A tryptophan sits in a short helical stretch of the target, a beta/gamma crystallin 'Greek key' domain-containing protein from Pseudomonadota. The rest of the site spreads across strands bearing tyrosines and loops that mix polar and hydrophobic residues.

The target, possibly one domain of the full protein: MKACYTAAALTAALLFFPASAQATCRIFQHRDYGGSGYTLHNFERMKMVRGESLGCTTNGHGGGCESTIYNPSWNDHVSSFRVKNGCTLTLWQHVNQGGARFRSNRSYRYVGDRWNDQASEALCTC

The starting binder, a 114-residue nanobody: QVQLQESGGGLVQAGGSLRLSCAASGSTSNINLMGWYRQAPGKQREFVAISTKTRTGYAGSVKGRFTISRDNAKNTVYLQMNSLEPEDTAVYYCNVLKGMDQYWGQGTQVTVSA

In silico complex, binder last:
Amino acid sequence: MKACYTAAALTAALLFFPASAQATCRIFQHRDYGGSGYTLHNFERMKMVRGESLGCTTNGHGGGCESTIYNPSWNDHVSSFRVKNGCTLTLWQHVNQGGARFRSNRSYRYVGDRWNDQASEALCTC
Amino acid sequence: QVQLQESGGGLVQAGGSLRLSCAASGSTSNINLMGWYRQAPGKQREFVAISTKTRTGYAGSVKGRFTISRDNAKNTVYLQMNSLEPEDTAVYYCNVLKGMDQYWGQGTQVTVSA
């Protein structure tokens, strides 16, 4: 007599590892996280003037440089921002870290009347 | 809107090469820059390479081994990856900036075996 085939119901015990929560900053064109958005990763800088973007980032060894993105379309357009998982967003009124500085490790639905549409540089540090 | 499709990932032995492609479709006029990020399991997504209309830039860990290039007629960016190491194992994502808007591809897996 041939052996009976037991149909083993393979309950695939999928080992679900939780995805690492992304540590990021995200700037938004409008209040309440509205309009265009741009996600900056750790040590990413945006200078909101004309220029050629130069990627140079920390590679996880504790050294190196920041990545710099030049984007004049963002100049004077930041109204809200999110920070996630321990990041700090720093905004400056003028490029090259000029003018007043707004620095926060909390998300803002609105940066306030004095800062609305005033930022010309942003940096995300996590 | 811009849609991005990566291709060219796969399994390769250490020291080998792969070439990734990212084709942009939809409203593709006036793309400011195209680039590549990667995410290894359990790690943060990290910058790899960027191409503007006139310049390129690289993360320190890939400089000299990886080359980004563009074919503007095809709205396609390429990443030539040489001298691959196990530490290069990750999902590679295309990134595009058009005006104020940022777009991401779905990712392509690269696995480098010892």

All structures and binding effects here were computed, not measured. Numbering is sequential along each chain and follows no antibody scheme.

In the starting model, the binder's CDR3 loop lay against that tryptophan, Trp74, and the target's Tyr38 and Asn71. CDR2 met target Glu52 and Ser53, while the framework reached target Gln22, His41 and Glu44. Each variant was built on the best design so far, called the baseline, and compared with it.

The first variant, p.Arg55Lys with p.Met100His, gave a large loss in predicted affinity. Binder Arg55, in CDR2, had rested against target Glu52. Met100, in CDR3, had nestled among the target's Gln29, Ser36, Ser73, Trp74 and His77, with a backbone hydrogen bond to Trp74. The variant could not be placed reliably on the target. A rigid, polar histidine may fit that niche less well than flexible methionine, though the lysine could also have contributed.

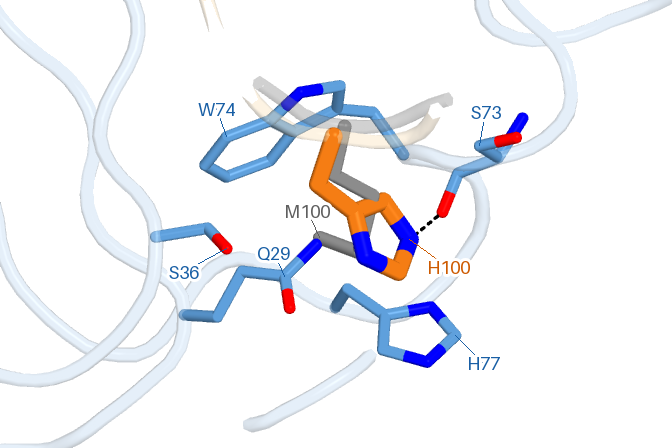
The p.Met100His replacement, with the old side chain in gray, the new one in orange and target Gln29, Ser36, Ser73, Trp74 and His77 in blue. Throughout, dashed lines are the polar contacts of just the one model drawn; some don't hold up in repeat predictions, and the text doesn't count them.

All told, the variant with p.Leu33Asp and p.Gln102Arg was predicted to bind far more weakly. Binder Leu33, in CDR1, had only grazed target Ser53 and Ile69. Gln102, in CDR3, had lain against target Tyr38 and hydrogen-bonded to the backbone of Thr39. No dependable complex emerged, but a charge beside isoleucine or the loss of glutamine's amide could each be costly.

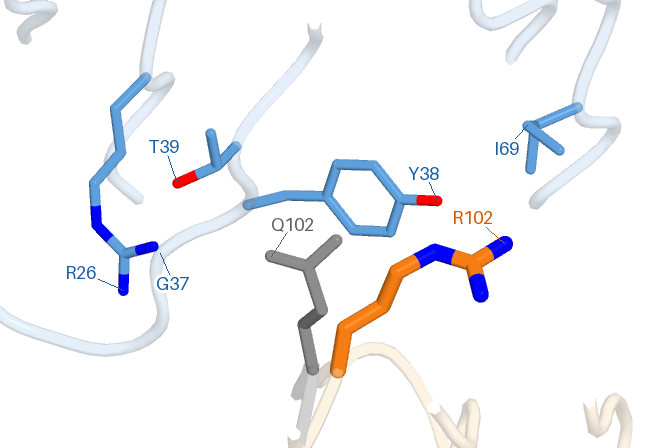
The p.Gln102Arg replacement, overlaid on the baseline pose near target Arg26, Tyr38 and Thr39.

Following p.Leu33Asn and p.Gln102Asn, the binder was expected to hold the target far less tightly. Its position was again uncertain, and this time added charge could not be the reason. Asparagine keeps glutamine's amide but is one carbon shorter, so it may have fallen short of target Thr39. The loss of the binder's leucine could matter too.

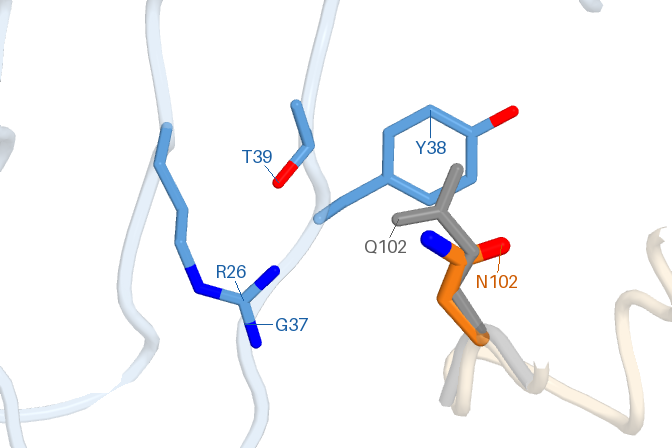
The p.Gln102Asn replacement, overlaid on the baseline pose beside target Gly37, Tyr38 and Thr39.

In CDR2, p.Ile50Asn and p.Arg55Val raised predicted binding. Binder Ile50 had leaned on target Ser53, whereas Asn50 met the neighboring Leu54. Val55 stayed against target Glu52 as arginine had, suggesting that this contact did not need a positive charge. Binder Leu33 also now sat against target Leu54 and Ile69. Neither replacement could be credited alone, and both went into the new baseline.

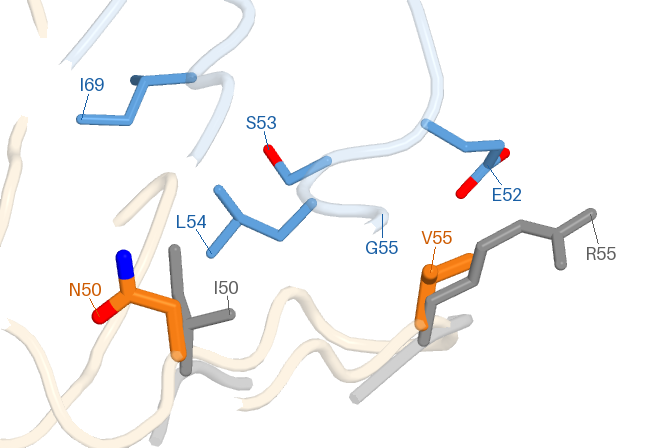
The p.Ile50Asn and p.Arg55Val replacements beside target Glu52, Ser53 and Leu54.

Under p.Leu33Asp and p.Gln102Arg, now applied to the updated baseline, modelled binding was far worse. Binder Leu33 had been in hydrophobic company, and Gln102 had contacted both Tyr38 and Thr39 of the target. As before, no convincing bound arrangement was found, so the altered CDR2 did not make this pair tolerable.

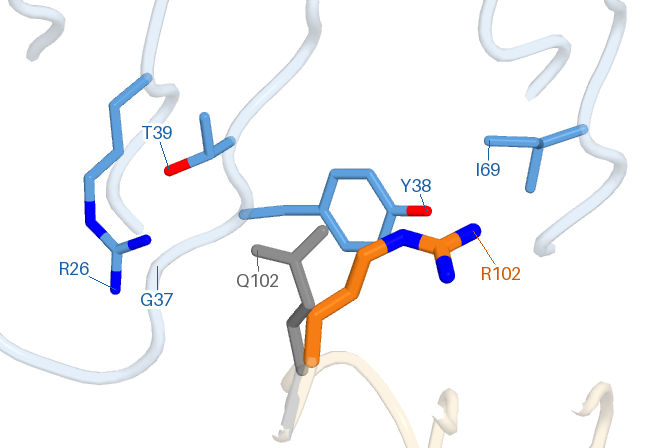
The p.Gln102Arg replacement, overlaid on the updated baseline pose near target Arg26, Tyr38 and Thr39.

The variant with p.Asn32Tyr and p.Tyr58Ser showed a loss in predicted affinity. Binder Asn32, in CDR1, had no lasting contact, while Tyr32 hydrogen-bonded to the backbone of target Gly51 and lay against Tyr70. In CDR2, Tyr58 had brushed target Cys56, and Ser58 brushed Gly55 and Cys56. These contacts do not explain the loss, a reminder that touching more of the target is not always a gain.

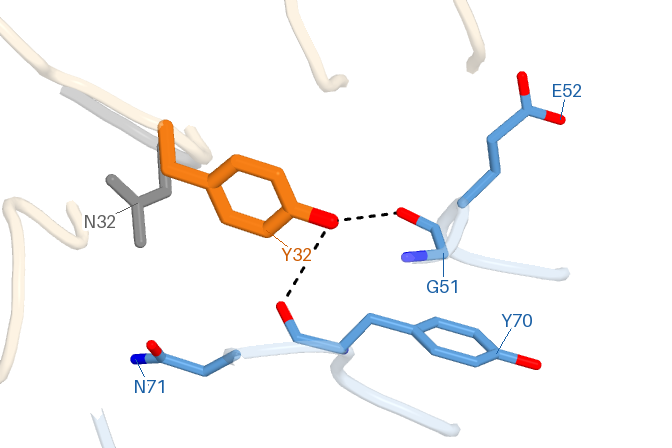
The p.Asn32Tyr replacement with target Gly51, Glu52, Tyr70 and Asn71.

Taken together, p.Asn32Ser, p.Thr52Arg and p.Met100Val made for a far weaker predicted binder. Binder Thr52, in CDR2, had rested on target Ser53, Met100 had filled the niche beside Trp74, and Asn32 had lacked a steady partner. Without a trustworthy model of the new complex, one can only infer that arginine was too bulky or valine too short.

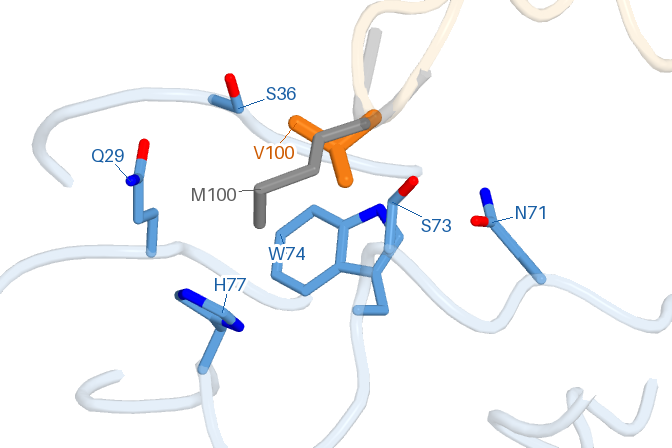
The p.Met100Val replacement, overlaid on the baseline pose among target Gln29, Ser36, Trp74 and His77.

After p.Leu33Trp, p.Val55Lys and p.Met100Ile, the nanobody was expected to bind much less tightly. Binder Trp33 kept leucine's contacts with target Leu54 and Ile69 and added Ser53, while Lys55 remained against Glu52. Ile100 preserved most of methionine's contacts, including the backbone bond to target Trp74, but no longer reached His77. Hydrophobicity alone may not suffice there, although the other replacements cloud the comparison.

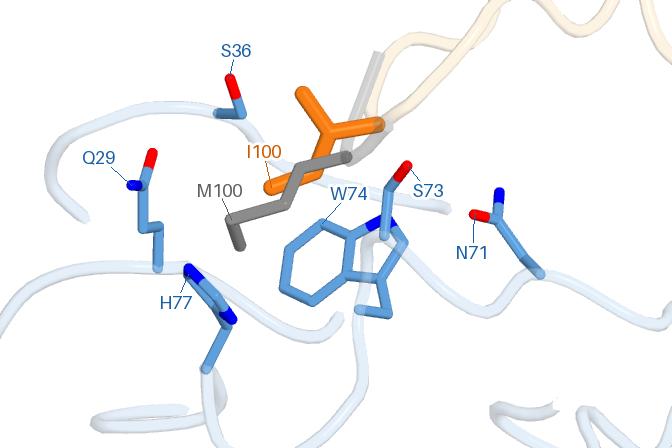
The p.Met100Ile replacement among target Gln29, Ser36, Ser73, Trp74 and His77.

Next, p.Asn50Ala, p.Val55Leu and p.Gly99Glu sharply lowered computed binding. Binder Ala50 only skimmed target Leu54, where asparagine had made firmer contact. Leu55 stayed against target Glu52, and Glu99 kept glycine's backbone hydrogen bond from CDR3 to target Asn71. The binder shifted, however, and its framework Gln44 stopped packing against target Ala23. Glycine may allow a loop shape that glutamate strains, or the smaller residue at position 50 may have loosened the fit.

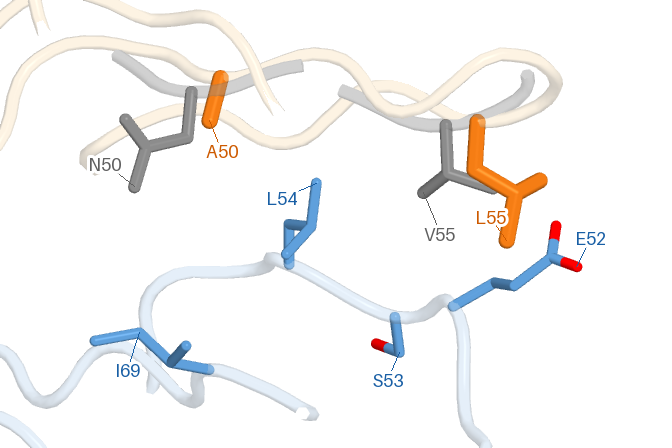
The p.Val55Leu and p.Asn50Ala replacements beside target Glu52, Ser53 and Leu54.

Under p.Leu33Glu, p.Thr54Arg and p.Tyr58Phe, predicted binding was much worse. The variant found no reliable placement. It put a charge where binder Leu33 had met target Leu54 and Ile69, and removed the threonine that had hydrogen-bonded to target Glu52. Either seems a likelier cause than trimming the hydroxyl from binder Tyr58, which had scarcely reached target Cys56.

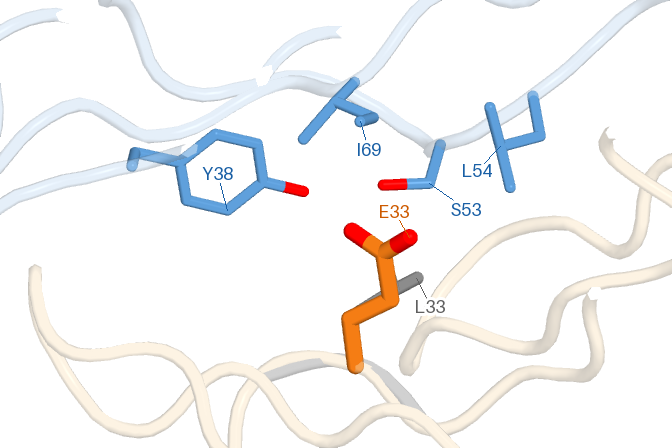
The p.Leu33Glu replacement, overlaid on the baseline pose near target Ser53, Leu54 and Ile69.

The variant carrying p.Gly57Ala and p.Met100Ile had a large loss in predicted affinity. In CDR2, Ala57 settled against target Leu54, which glycine had hardly touched. Binder Ile100 kept the backbone bond to target Trp74 but lost Ser73 and His77. Both isoleucine variants had thus missed His77, suggesting that a side chain branched near the backbone cannot match methionine's reach.

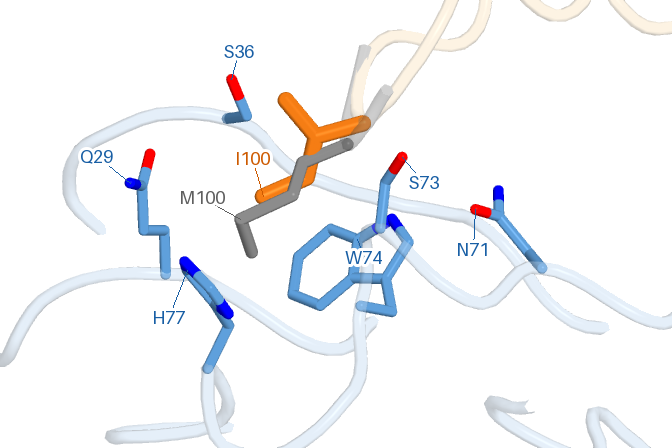
The p.Met100Ile replacement with target Ser36, Ser73, Trp74 and His77.

All told, the p.Leu33Glu, p.Val55Ser and p.Gly99Asp variant was modelled as binding far more weakly. The replaced binder residues had contacted target Leu54 and Ile69, Glu52, and Asn71 respectively, and the new contacts could not be established. An acid facing hydrophobic residues and the loss of a flexible glycine were again plausible causes.

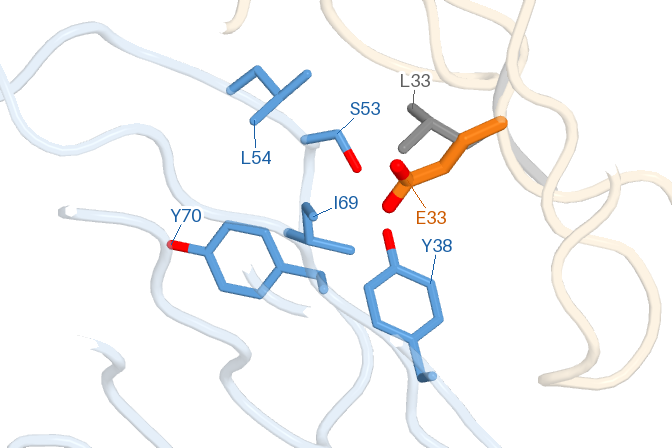
The p.Leu33Glu replacement, overlaid on the baseline pose with target Tyr38, Leu54, Ile69 and Tyr70.

Following p.Thr52Asn, p.Gly99Asp and p.Gln102Arg, the binder's expected grip was far looser. Binder Thr52 had touched target Ser53, while Gly99 and Gln102 had tied CDR3 to target Asn71 and Thr39 through hydrogen bonds. The model settled on no clear complex, perhaps because the loop was disturbed on both sides of Met100.

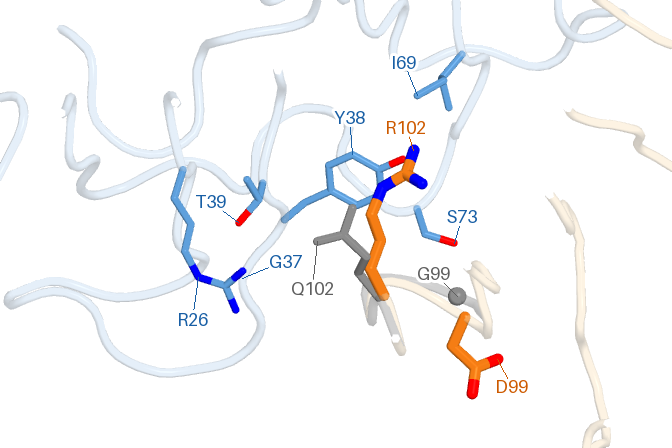
The p.Gln102Arg and p.Gly99Asp replacements, overlaid on the baseline pose near target Arg26, Tyr38, Thr39 and Ser73.

The pair p.Val55His and p.Met100Thr greatly lowered predicted binding. Binder His55 kept valine's contact with target Glu52, added a hydrogen bond to it and reached Leu54, while binder Leu33 picked up target Ser53. Thr100 hydrogen-bonded to target Ser36 and retained Ser73 and Trp74, but gave up Gln29 and His77. The new polar bonds may not have made up for a less well-filled niche.

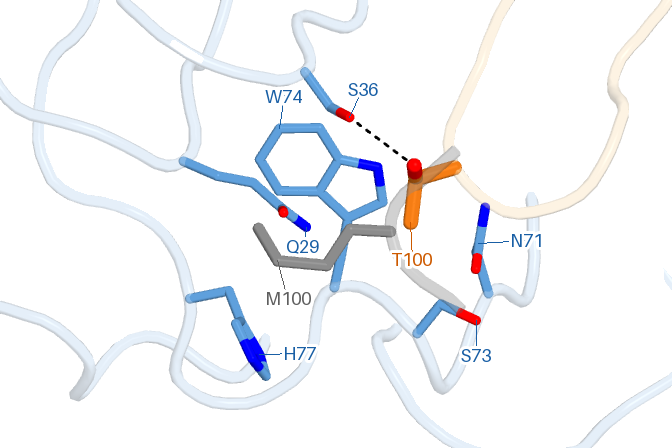
The p.Met100Thr replacement among target Gln29, Ser36, Trp74 and His77.

Under p.Leu97Tyr and p.Asp101Leu, both in CDR3, computed binding was far worse. Binder Tyr97 retained leucine's contacts with target Tyr38 and Asn71, added Ile69, and hydrogen-bonded to Ser53 and the backbone of Tyr70. Binder Leu101 merely grazed target Ser36, to which aspartate had hydrogen-bonded. That lost bond may have outweighed the additions, or the tyrosine ring may have crowded the interface.

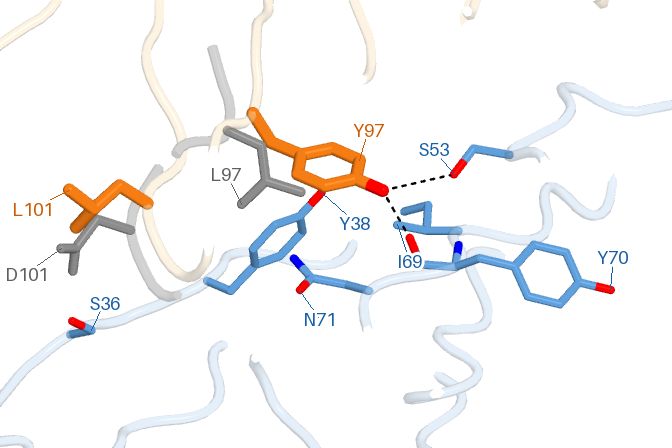
The p.Leu97Tyr and p.Asp101Leu replacements with target Ser36, Tyr38, Ser53, Tyr70 and Asn71.

The variant combining p.Val55Leu, p.Thr56Tyr and p.Leu97Thr gave a gain in predicted affinity. Binder Leu55 stayed against target Glu52, and Tyr56, like the threonine before it, only brushed target Leu54. Thr97 gave up leucine's contact with target Asn71 but kept Tyr38 and formed a hydrogen bond to it. Elsewhere, binder Leu33 lost its packing against target Ile69. A small hydroxyl-bearing side chain plausibly suits the partly polar Tyr38, though its effect was not isolated. All three replacements were kept.

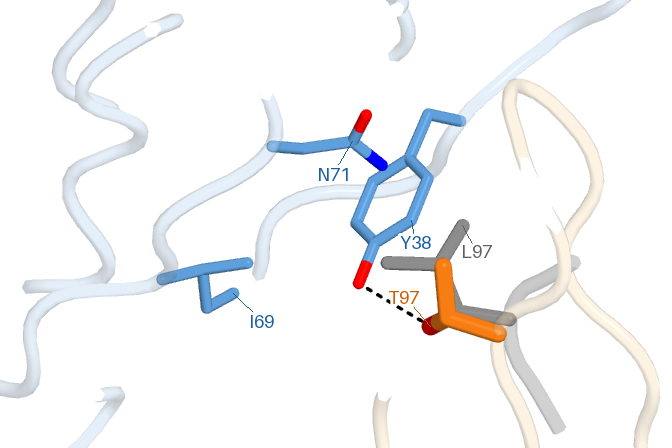
The p.Leu97Thr replacement beside target Tyr38, Ile69 and Asn71.

That variant was the best design overall, with a confidently modelled interface and far better predicted binding than the start. It differed from the original by p.Ile50Asn, p.Arg55Leu, p.Thr56Tyr and p.Leu97Thr.

The final sequence: QVQLQESGGGLVQAGGSLRLSCAASGSTSNINLMGWYRQAPGKQREFVANSTKTLYGYAGSVKGRFTISRDNAKNTVYLQMNSLEPEDTAVYYCNVTKGMDQYWGQGTQVTVSA

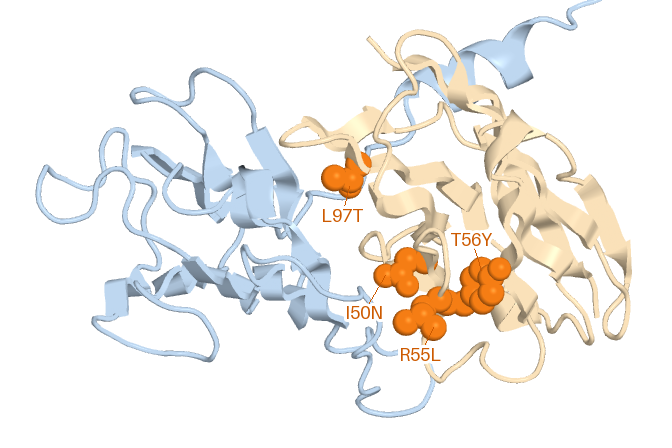
The whole final complex, with the target in pale blue, the binder in pale orange and the side chains that differ from the start as orange spheres.

For this target, the predictions favored a binder anchored by CDR3. That meant a long, flexible methionine at position 100 beside target Trp74 and His77, a glycine at 99 bonding through its backbone to Asn71, an aspartate at 101 for Ser36 and a glutamine at 102 for Tyr38 and Thr39. The best design added a small hydrogen-bonding threonine at 97. In CDR2, it had asparagine at 50 and met target Glu52 with a hydroxyl at 52 and an aliphatic side chain at 55. Its framework, never varied, supplied Tyr37, Arg45 and Trp104 around target His41, Gln39 and Gln44 at target Gln22, and Phe47 at target Cys56.

The predictions went against variants with shorter, branched or ring-shaped residues at binder position 100, acids at 99, leucine at 101, arginine or asparagine at 52 or 102, and polar or bulky substitutes for Leu33. Because replacements always came in groups, these are patterns and not separate verdicts on each residue. Overall, the models favored preserving the binder's Gly99 to Gln102 stretch over trading it for extra contacts elsewhere.